# Antibody substitutions against a bacterial rhodanese domain-containing protein

An arginine near the end of a helix is the most distinctive residue at this site on the target, a bacterial rhodanese domain-containing protein. The binder is an antibody Fv that surrounds it with acidic and aromatic side chains. All structures and binding effects here come from computation, and none has been measured at the bench.

Target: MVARKTIDELLAQARAGLVRVGPHEARDAIRGGALLIDIRSESQRAADGIVPDAIWFARNVLEWRCDPSCEARDDRVGGLERRLIVMCDAGYQSSLGAATLQQLGFASATDLVGGFQAWRAAGLQVAALVETSETR

Starting Fv: VH: EVQLVQSGAEVKKPGESLRISCKGSGYTFSSYWTEWVRQMPGKGLEWMGDIYLSLGFLTYSPSFQGHVTISADKSISTAYLQWSSLKASDTAMYYCARPPTYGGPFFGYWGQGTLVTVSS VL: DIVMTQTPLSLPVTPGEPASISCKSSQSLPKYNGGKNVLTWYLQKPGQSPQLLIYWTSKRFSGVPDRFSGSGSGTDFTLKISRVEAEDVGVYYCQNFKNSIITFGQGTKLEIK

Predicted starting complex, target first:
């Protein structure tokens, strides 16, 4: 029998292995070569806008778009040494996603504390979703 | 071809204002950092600050905060460095630069430099 | 604020011999893109704009001869030239990036004896 965990326990477990970053730390990491991955839904992006230099993988495909063994892998992800910063809307789903990316070998994978909402609240640039080449 | 072309040399007097320019071509200007670097006569390189329009970043070195203004005009792919009141100590070569890729705080392409001379 | 200290400040070298330049930072430099510190080397030849040599500690920029190599981690970084040539004359700068701030070392003037 597998012992049950609450979602709060799963989040705590995921976050124990992450060196999470706030919006300004993420800015510096992106400039240093890290990749910001927006995992929000298409409707959230349409409603609230995007971070212009982030790439988009919807949460439900994140792992397949990143895993080096997958045919669906996006080459922009780079090698396993690259720092991937996962951004959801409020900084919850992204912690689970980042922990899974570490299991795939992305040892530096982490997520953005407070998600897109914290990024925007910090006064960092966003743009409207008017031109898209993103795939799910 | 990526190019950074800076405005010509300037001879000014103390107290005068000045704006020098750096025009980027051969790339999407707003998608790259533009850096400003000072080199005083016979001295080393000093980072002054930078601008990145796509994410709205504007950063000044603590040494230059409040002494210069960095700005840009996306419509003509041009970055600016501006003084409201020049001092003799502003006499230097000024370079603009950008990284070779979208990311990275390393300067792969450099302008030719703008010599600014401030003397009475 | 990080202080970048280069040694030596002046480096006279006989052509064909190796040269080594040290760059030490006052704080450990970050690895913002995973595995490598963000530490950069430039050469400024007389009368020219600076040119990029090495980035991410050890990666040579396009067109840089393989006699140039970079190494180090944390606070201690080194640029090596395996065999100095006359065209290598100039001032070498290291450069960091941390907490949104870029800082150069004070420079090392390499000259031929």
């Amino acid at each position: 029998m597998v012992a049950r965990k609450t979602i709060d326990e799963l989040l705590a477990q995921a976050r124990a292995g992450l060196v999470r970053v706030g919006p300004h730390e993420a800015r510096d990491a992106i400039r240093g070569g890290a990749l910001l991955i927006d995992i929000r839904s298409e409707s959230q992006r349409a409603a609230d806008g995007i971070v212009p230099d982030a790439i988009w993988f919807a949460r439900n495909v994140l792992e397949w778009r990143c895993d080096p063994s997958c045919e669906a892998r996006d080459d922009r992800v780079g090698g396993l040494e690259r720092r991937l910063i996962v951004m959801c809307d409020a900084g919850y789903q992204s912690s689970l996603g980042a922990a899974t990316l570490q299991q795939l070998g992305f040892a530096s994978a982490t997520d953005l504390v407070g998600g897109f909402q914290a990024w925007r609240a910090a006064g960092l640039q966003v743009a409207a979703l008017v031109e898209t080449s993103e795939t799910r | 071809e990526v190019q950074l072309v800076q405005s010509g040399a300037e001879v000014k007097k103390p107290g005068e204002s000045l704006r020098i320019s750096c025009k980027g071509s051969g790339y999407t200007f707003s998608s790259y950092w533009t850096e400003w670097v000072r080199q005083m006569p016979g001295k080393g390189l000093e980072w002054m600050g930078d601008i990145y329009l796509s994410l709205g970043f504007l950063t000044y070195s603590p040494s230059f905060q409040g002494h210069v203004t960095i700005s840009a005009d996306k419509s003509i792919s041009t970055a600016y460095l501006q003084w409201s009141s020049l001092k003799a100590s502003d006499t230097a070569m000024y370079y603009c630069a950008r990284p070779p890729t979208y990311g990275g705080p390393f300067f792969g392409y450099w302008g030719q430099g703008t010599l600014v001379t401030v003397s009475s | 604020d990080i202080v970048m200290t280069q040694t030596p400040l002046s480096l006279p070298v006989t052509p064909g011999e190796p040269a080594s330049i040290s760059c030490k930072s006052s704080q450990s430099l970050p690895k913002y893109n995973g595995g490598k510190n963000v530490l950069t080397w430039y050469l400024q030849k007389p009368g020219q704009s600076p040119q990029l040599l090495i980035y991410w500690t050890s990666k040579r920029f396009s067109g840089v001869p393989d006699r140039f190599s970079g190494s180090g981690s944390g606070t201690d970084f080194t640029l090596k030239i395996s065999r100095v040539e006359a065209e290598d004359v100039g001032v070498y700068y290291c450069q960091n990036f941390k907490n949104s701030i870029i800082t150069f070392g004070q420079g090392t003037k390499l000259e031929i004896k």

Numbering is sequential along each chain. Binder residues are marked VH or VL, and unmarked residues belong to the target.

The arginine is Arg31. It forms salt bridges with VH Glu35 and VH Asp50, lies against VH Trp33 and VL Phe97, and hydrogen-bonds to the backbone of VH Gly104. Each mutant is compared with the baseline, the best design up to that point.

## VH Gly104→Gln and VL Gly35→His

This pair ranks far lower than the starting Fv. VH Gly104 in CDR-H3 has a main-chain hydrogen bond with Arg31, while VL Gly35 in CDR-L1 makes no consistent contact. The mutant cannot be placed reliably on the target. Crowding beside Arg31 is plausible, but either substitution could be responsible.

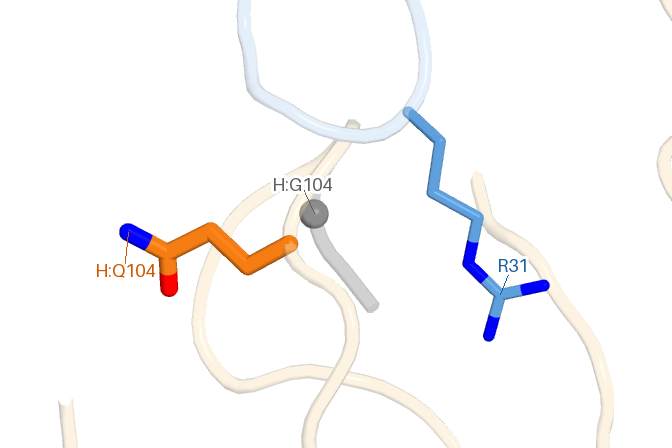
VH Gly104→Gln beside Arg31, with the old side chain gray, the new one orange and target residues blue. Throughout, dashed lines are the polar contacts of just the one model drawn; the text follows the consensus of the predictions, so the two can differ.

## VL Asn33→Gly

Predicted binding is essentially unchanged, so the baseline stays. In CDR-L1, VL Asn33 rests against the target's Gly33. Glycine replaces that contact with backbone-to-backbone hydrogen bonds to Gly32 and Arg83, apparently an even trade.

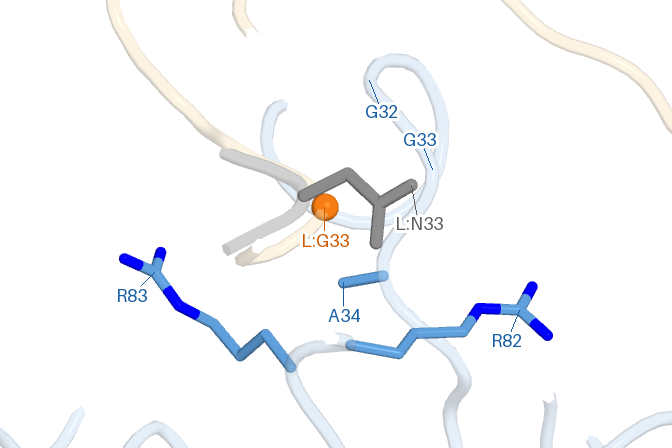
VL Asn33→Gly with the target's Gly32, Gly33, Ala34, Arg82 and Arg83.

## VH Gly103→Val and VH Pro105→Val

The modelled interface improves, and this mutant becomes the baseline. Both original CDR-H3 residues only graze the target around Arg31. VH Val103 now reaches Ile30 and Asp53, while VH Val105 lies against Arg31 and hydrogen-bonds to its backbone. Replacing proline frees a backbone NH, and valine adds bulk where glycine had none. Either change could drive the gain.

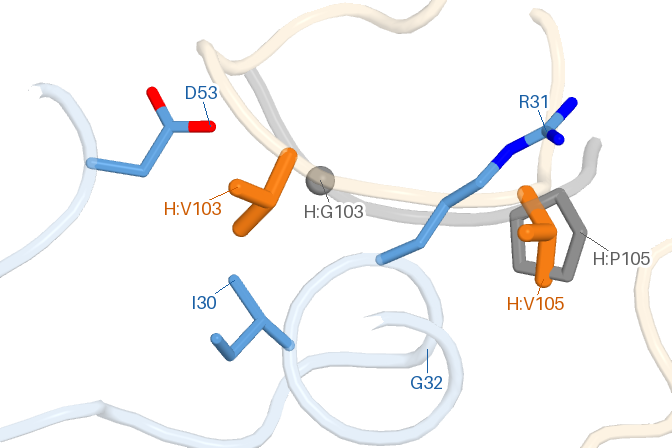
VH Gly103→Val and VH Pro105→Val with Ile30, Arg31, Gly32 and Asp53.

## VH Asp50→Glu

This mutant is predicted to bind more weakly. The CDR-H2 salt bridge to Arg31 survives and VL Trp56 picks up Gly32, but VL Phe97 loses its contact with Arg31. The extra methylene may shift the arginine within its pocket, suggesting that reach matters as well as charge.

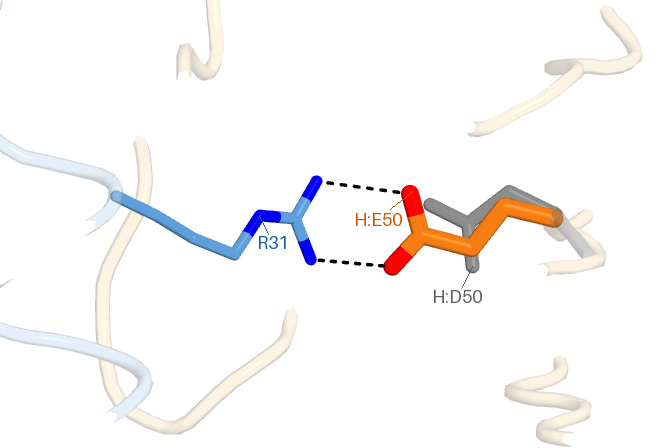
VH Asp50→Glu beside Arg31, with the old binder overlaid on the new pose.

## VH Gly104→Val

The result is a large predicted loss. Glycine bonds to Arg31 through the main chain, whereas the valine mutant has no dependable binding mode. This substitution alone is enough, probably because the close approach leaves no room for a side chain or needs a backbone conformation that suits glycine.

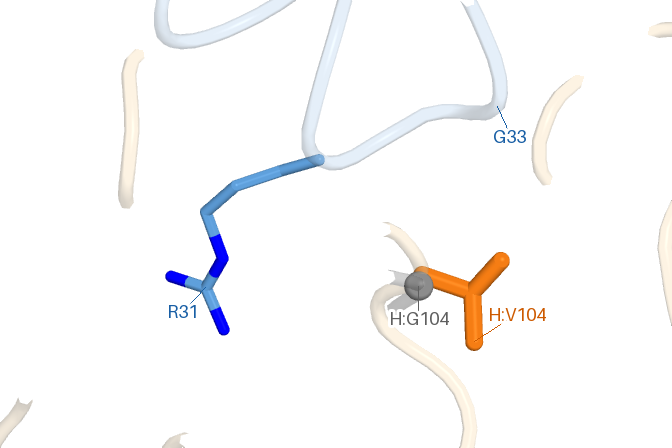
VH Gly104→Val with the target's Arg31 and Gly33.

## VL Gly34→Asn and VL Ile102→Val

Together these rank far below the baseline. VL Gly34 in CDR-L1 skims Glu81, Arg83 and Ser108, and VL Ile102 in CDR-L3 just reaches Arg31. The mutant's placement is uncertain, and such light contacts do not explain why.

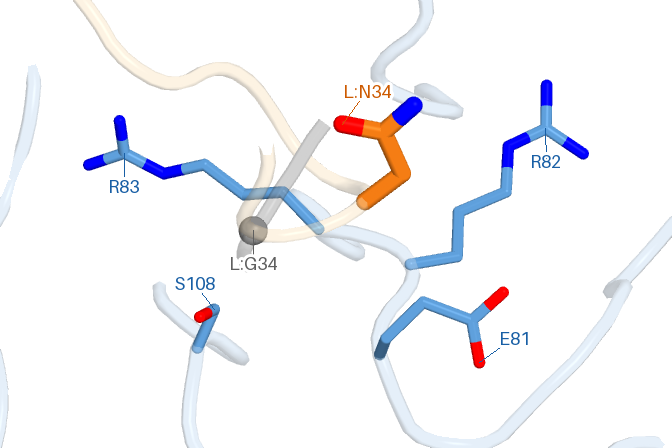
VL Gly34→Asn, overlaid on the earlier pose, with Glu81, Arg82, Arg83 and Ser108.

## VH Tyr32→Gln, VH Tyr52→Ser and VL Ile102→Arg

The modelled interface deteriorates sharply. In the baseline, VH Tyr32 in CDR-H1 has no lasting contact, VH Tyr52 in CDR-H2 only brushes Asp53, and VL Ile102 sits at the edge of Arg31. No convincing complex emerges for the mutant. A new arginine could repel Arg31, though removing the aromatic rings may also unsettle the loops.

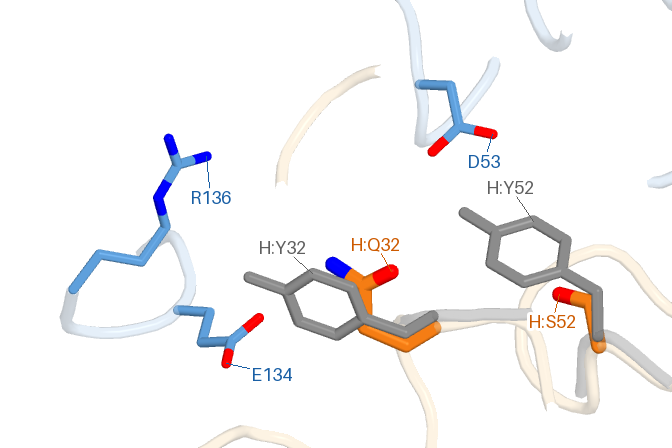
VH Tyr52→Ser and VH Tyr32→Gln, overlaid on the earlier pose, with Asp53, Glu134 and Arg136.

## VL Ile102→Phe

Phenylalanine brings a predicted gain and is carried forward. Where isoleucine hardly reaches Arg31, the ring makes full contact, although VL Tyr32 loses touch with Gly32. Aromatic faces suit arginine's flat, charged end and aliphatic stem, so the larger residue probably fills out the pocket wall.

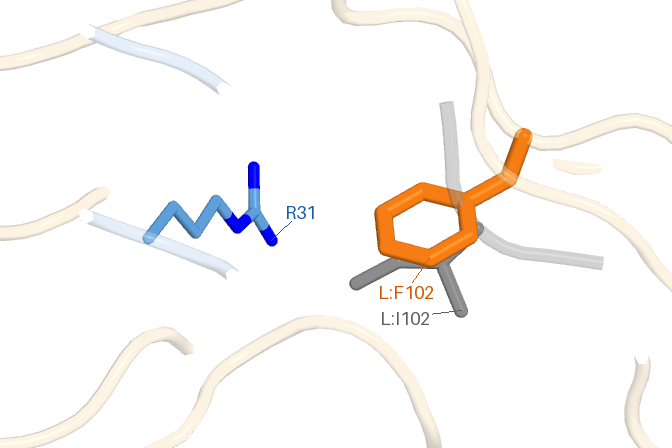
VL Ile102→Phe beside Arg31.

## VH Phe57→Trp, VH Tyr102→Arg and VL Asn33→Gly

This combination is predicted to bind more tightly and becomes the baseline. In CDR-H2, VH Trp57 keeps the contact with Arg27 and offers a broader ring. VH Arg102 in CDR-H3 is as marginal to Arg31 as the tyrosine it replaces. VL Gly33 again trades contact with the target's Gly33 for main-chain bonds to Gly32 and Arg83. That substitution is neutral alone in the starting Fv, which hints at a VH contribution without isolating one.

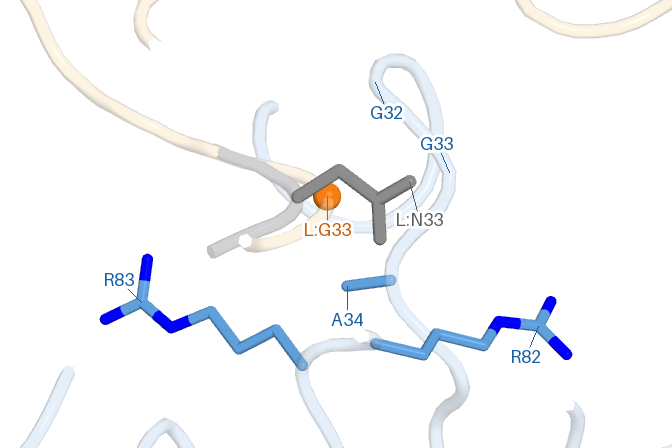
VL Asn33→Gly with the target's Gly32, Gly33, Ala34, Arg82 and Arg83.

## VH Glu35→Pro, VL Tyr32→Glu and VL Asn99→Met

A large predicted loss follows. Proline removes the salt bridge from VH position 35, in CDR-H1, to Arg31. In CDR-L1, the tyrosine covering Asp28 and Ala29 gives way to a glutamate that puts negative charge beside Asp28. VL Met99 in CDR-L3 turns a faint contact into a backbone hydrogen bond to Asp28, but the lost ion pair and likely repulsion seem to outweigh it.

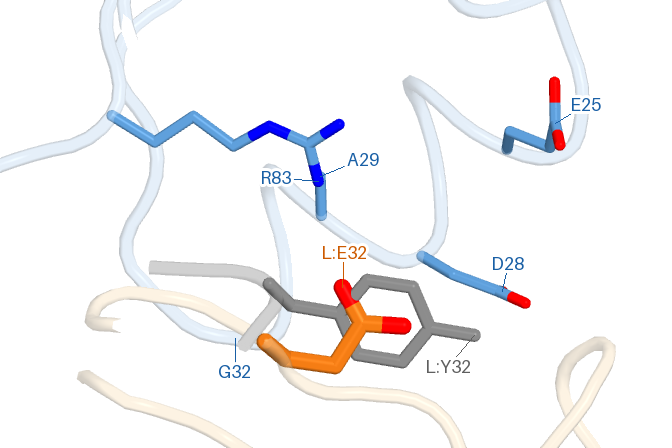
VL Tyr32→Glu with Glu25, Asp28, Ala29, Gly32 and Arg83.

## VH Asp50→Ile

Binding is predicted to be much weaker. Isoleucine cannot form the salt bridge and scarcely meets Arg31, and VH Gly104 also loses a hydrogen bond to that residue. Taken with the milder loss for glutamate, this suggests that the position needs an acid, preferably the shorter one.

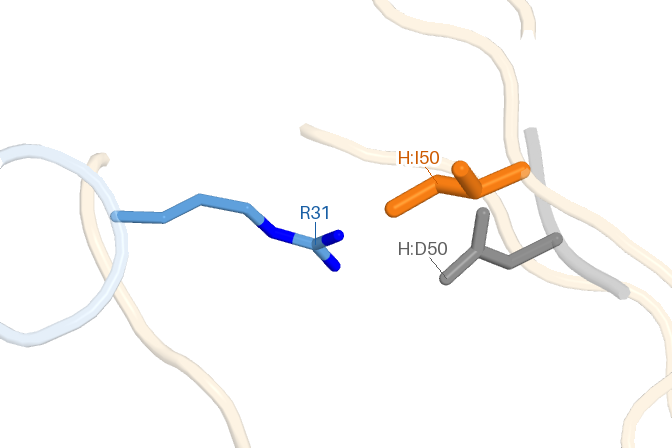
VH Asp50→Ile beside Arg31.

## VL Gly35→Leu and VL Phe97→Leu

This mutant ranks much lower. VL Leu97 in CDR-L3 still contacts Asp28 and Arg31, but without an aromatic face. VL Leu35 stays near Ser108 and loses the glycine's slight contact with Elsewhere-facing Glu81. VH Thr59 gains a hydrogen bond to Arg27, while VH Val105 leaves Gly32 and VL Gly33 loses its bond to Arg83. The loops seem to shift, and either leucine could be the cause.

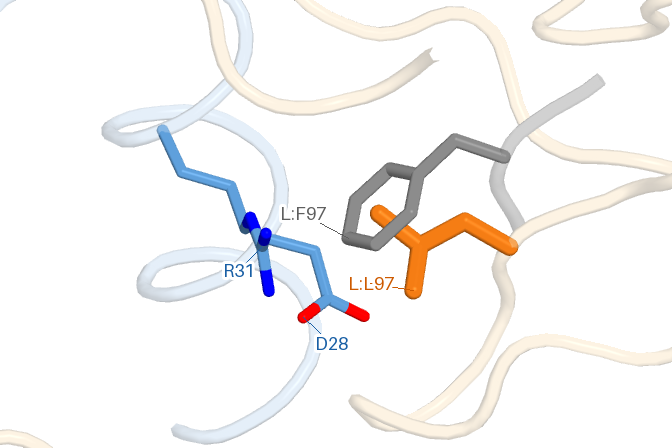
VL Phe97→Leu with Asp28 and Arg31.

## VL Ser100→Ala

Alanine ranks about level with the baseline and is not adopted. In CDR-L3, serine hydrogen-bonds to Arg27 and Asp28, while alanine keeps only the backbone bond to Asp28. The hydroxyl appears to add little, perhaps because water can satisfy the same partners.

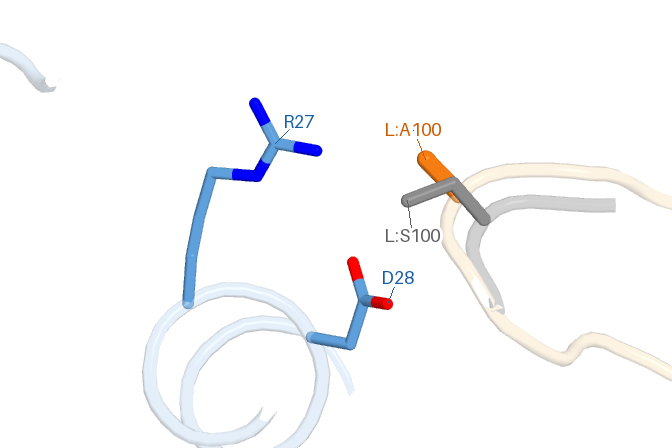
VL Ser100→Ala with Arg27 and Asp28.

## VH Asp50→Tyr, VH Trp57→Tyr and VL Phe97→Trp

The modelled interface deteriorates badly. VH Tyr50 lies against Arg31 in place of the salt bridge, VH Tyr57 contacts Arg27 and now Gln125, and VL Trp97 retains Asp28 and Arg31. Losing the acid is the likeliest cause given the isoleucine result, though bulkier rings may also crowd the pocket.

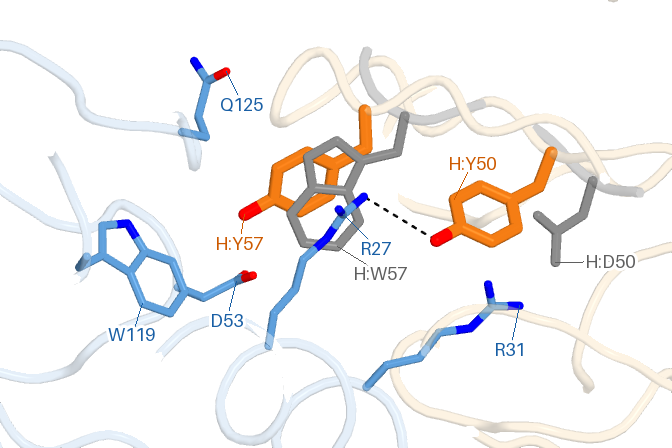
VH Trp57→Tyr and VH Asp50→Tyr with Arg27, Arg31, Asp53, Trp119 and Gln125.

## VL Tyr32→Asp and VL Ser100→Lys

Here the predicted loss is large. The original residues both engage Asp28, with the tyrosine also covering Ala29 and the serine bonding to Arg27. The mutant settles into no trustworthy pose. Aspartate near Asp28 and lysine near Arg27 could each face a like charge.

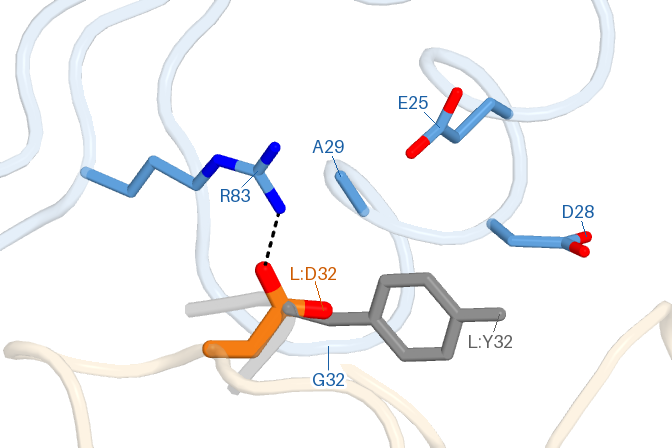
VL Tyr32→Asp with Glu25, Asp28, Ala29, Gly32 and Arg83.

## VH Gly104→Phe and VL Phe97→Ser

The pair is predicted to bind far more weakly. In the baseline, the VH Gly104 backbone holds Arg31 and VL Phe97 spans Asp28 and Arg31. The mutant's position on the target is unresolved. Since valine at VH position 104 is damaging alone, phenylalanine may well suffice, but serine also strips a ring from the pocket.

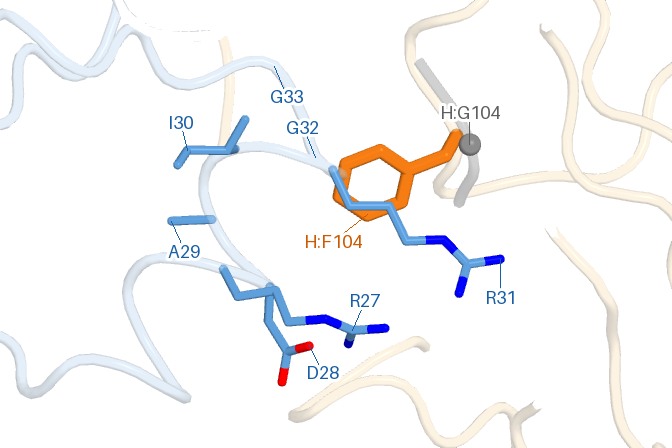
VH Gly104→Phe, overlaid on the earlier pose, with the target stretch from Arg27 to Gly33.

## VH Val103→Gln and VL Phe97→Glu

This mutant falls far lower in the ranking. VH Val103, which now rests on Gly32, and VL Phe97 both supply nonpolar contact, and their polar replacements yield no reliable complex. Glutamate might pair with Arg31, but it would also sit near Asp28. The two effects cannot be separated.

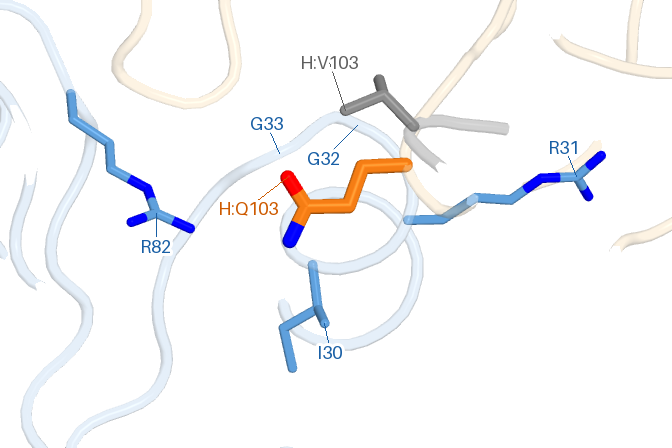
VH Val103→Gln, overlaid on the earlier pose, with the target's Ile30, Arg31, Gly32, Gly33 and Arg82.

## The resulting design and what the target wants

The best design carries VH Phe57→Trp, VH Tyr102→Arg, VH Gly103→Val, VH Pro105→Val, VL Asn33→Gly and VL Ile102→Phe. It ranks far higher than the starting Fv, and its interface is modelled with confidence.

Final Fv: VH: EVQLVQSGAEVKKPGESLRISCKGSGYTFSSYWTEWVRQMPGKGLEWMGDIYLSLGWLTYSPSFQGHVTISADKSISTAYLQWSSLKASDTAMYYCARPPTRVGVFFGYWGQGTLVTVSS VL: DIVMTQTPLSLPVTPGEPASISCKSSQSLPKYGGGKNVLTWYLQKPGQSPQLLIYWTSKRFSGVPDRFSGSGSGTDFTLKISRVEAEDVGVYYCQNFKNSIFTFGQGTKLEIK

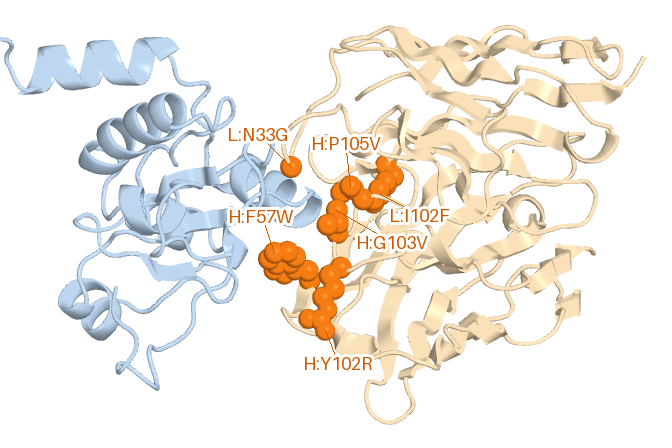
The whole final complex, with the target pale blue, the binder pale orange and side chains that differ from the start as orange spheres.

The predictions favor a pocket built around Arg31. Its charge is met by acids at VH Glu35 and VH Asp50, with aspartate preferred at the latter. Aromatic walls come from VH Trp33, VL Phe97 and VL Phe102. In CDR-H3, the favored arrangement is VH Gly104 bonding through its backbone, with compact nonpolar valines on either side.

Around that pocket, the best model has VH Trp57 against Arg27, VH Leu55 against Pro52 and Gln125, and VL Tyr32 over Asp28 and Ala29. VL position 33 accepts asparagine or glycine, and VL position 100 accepts serine or alanine.

The predictions argue most directly against adding a side chain at VH Gly104 or replacing VH Asp50. Acids near Asp28 and replacements of VL Phe97 or VL Gly35 also look unfavorable, though they appear only alongside other substitutions.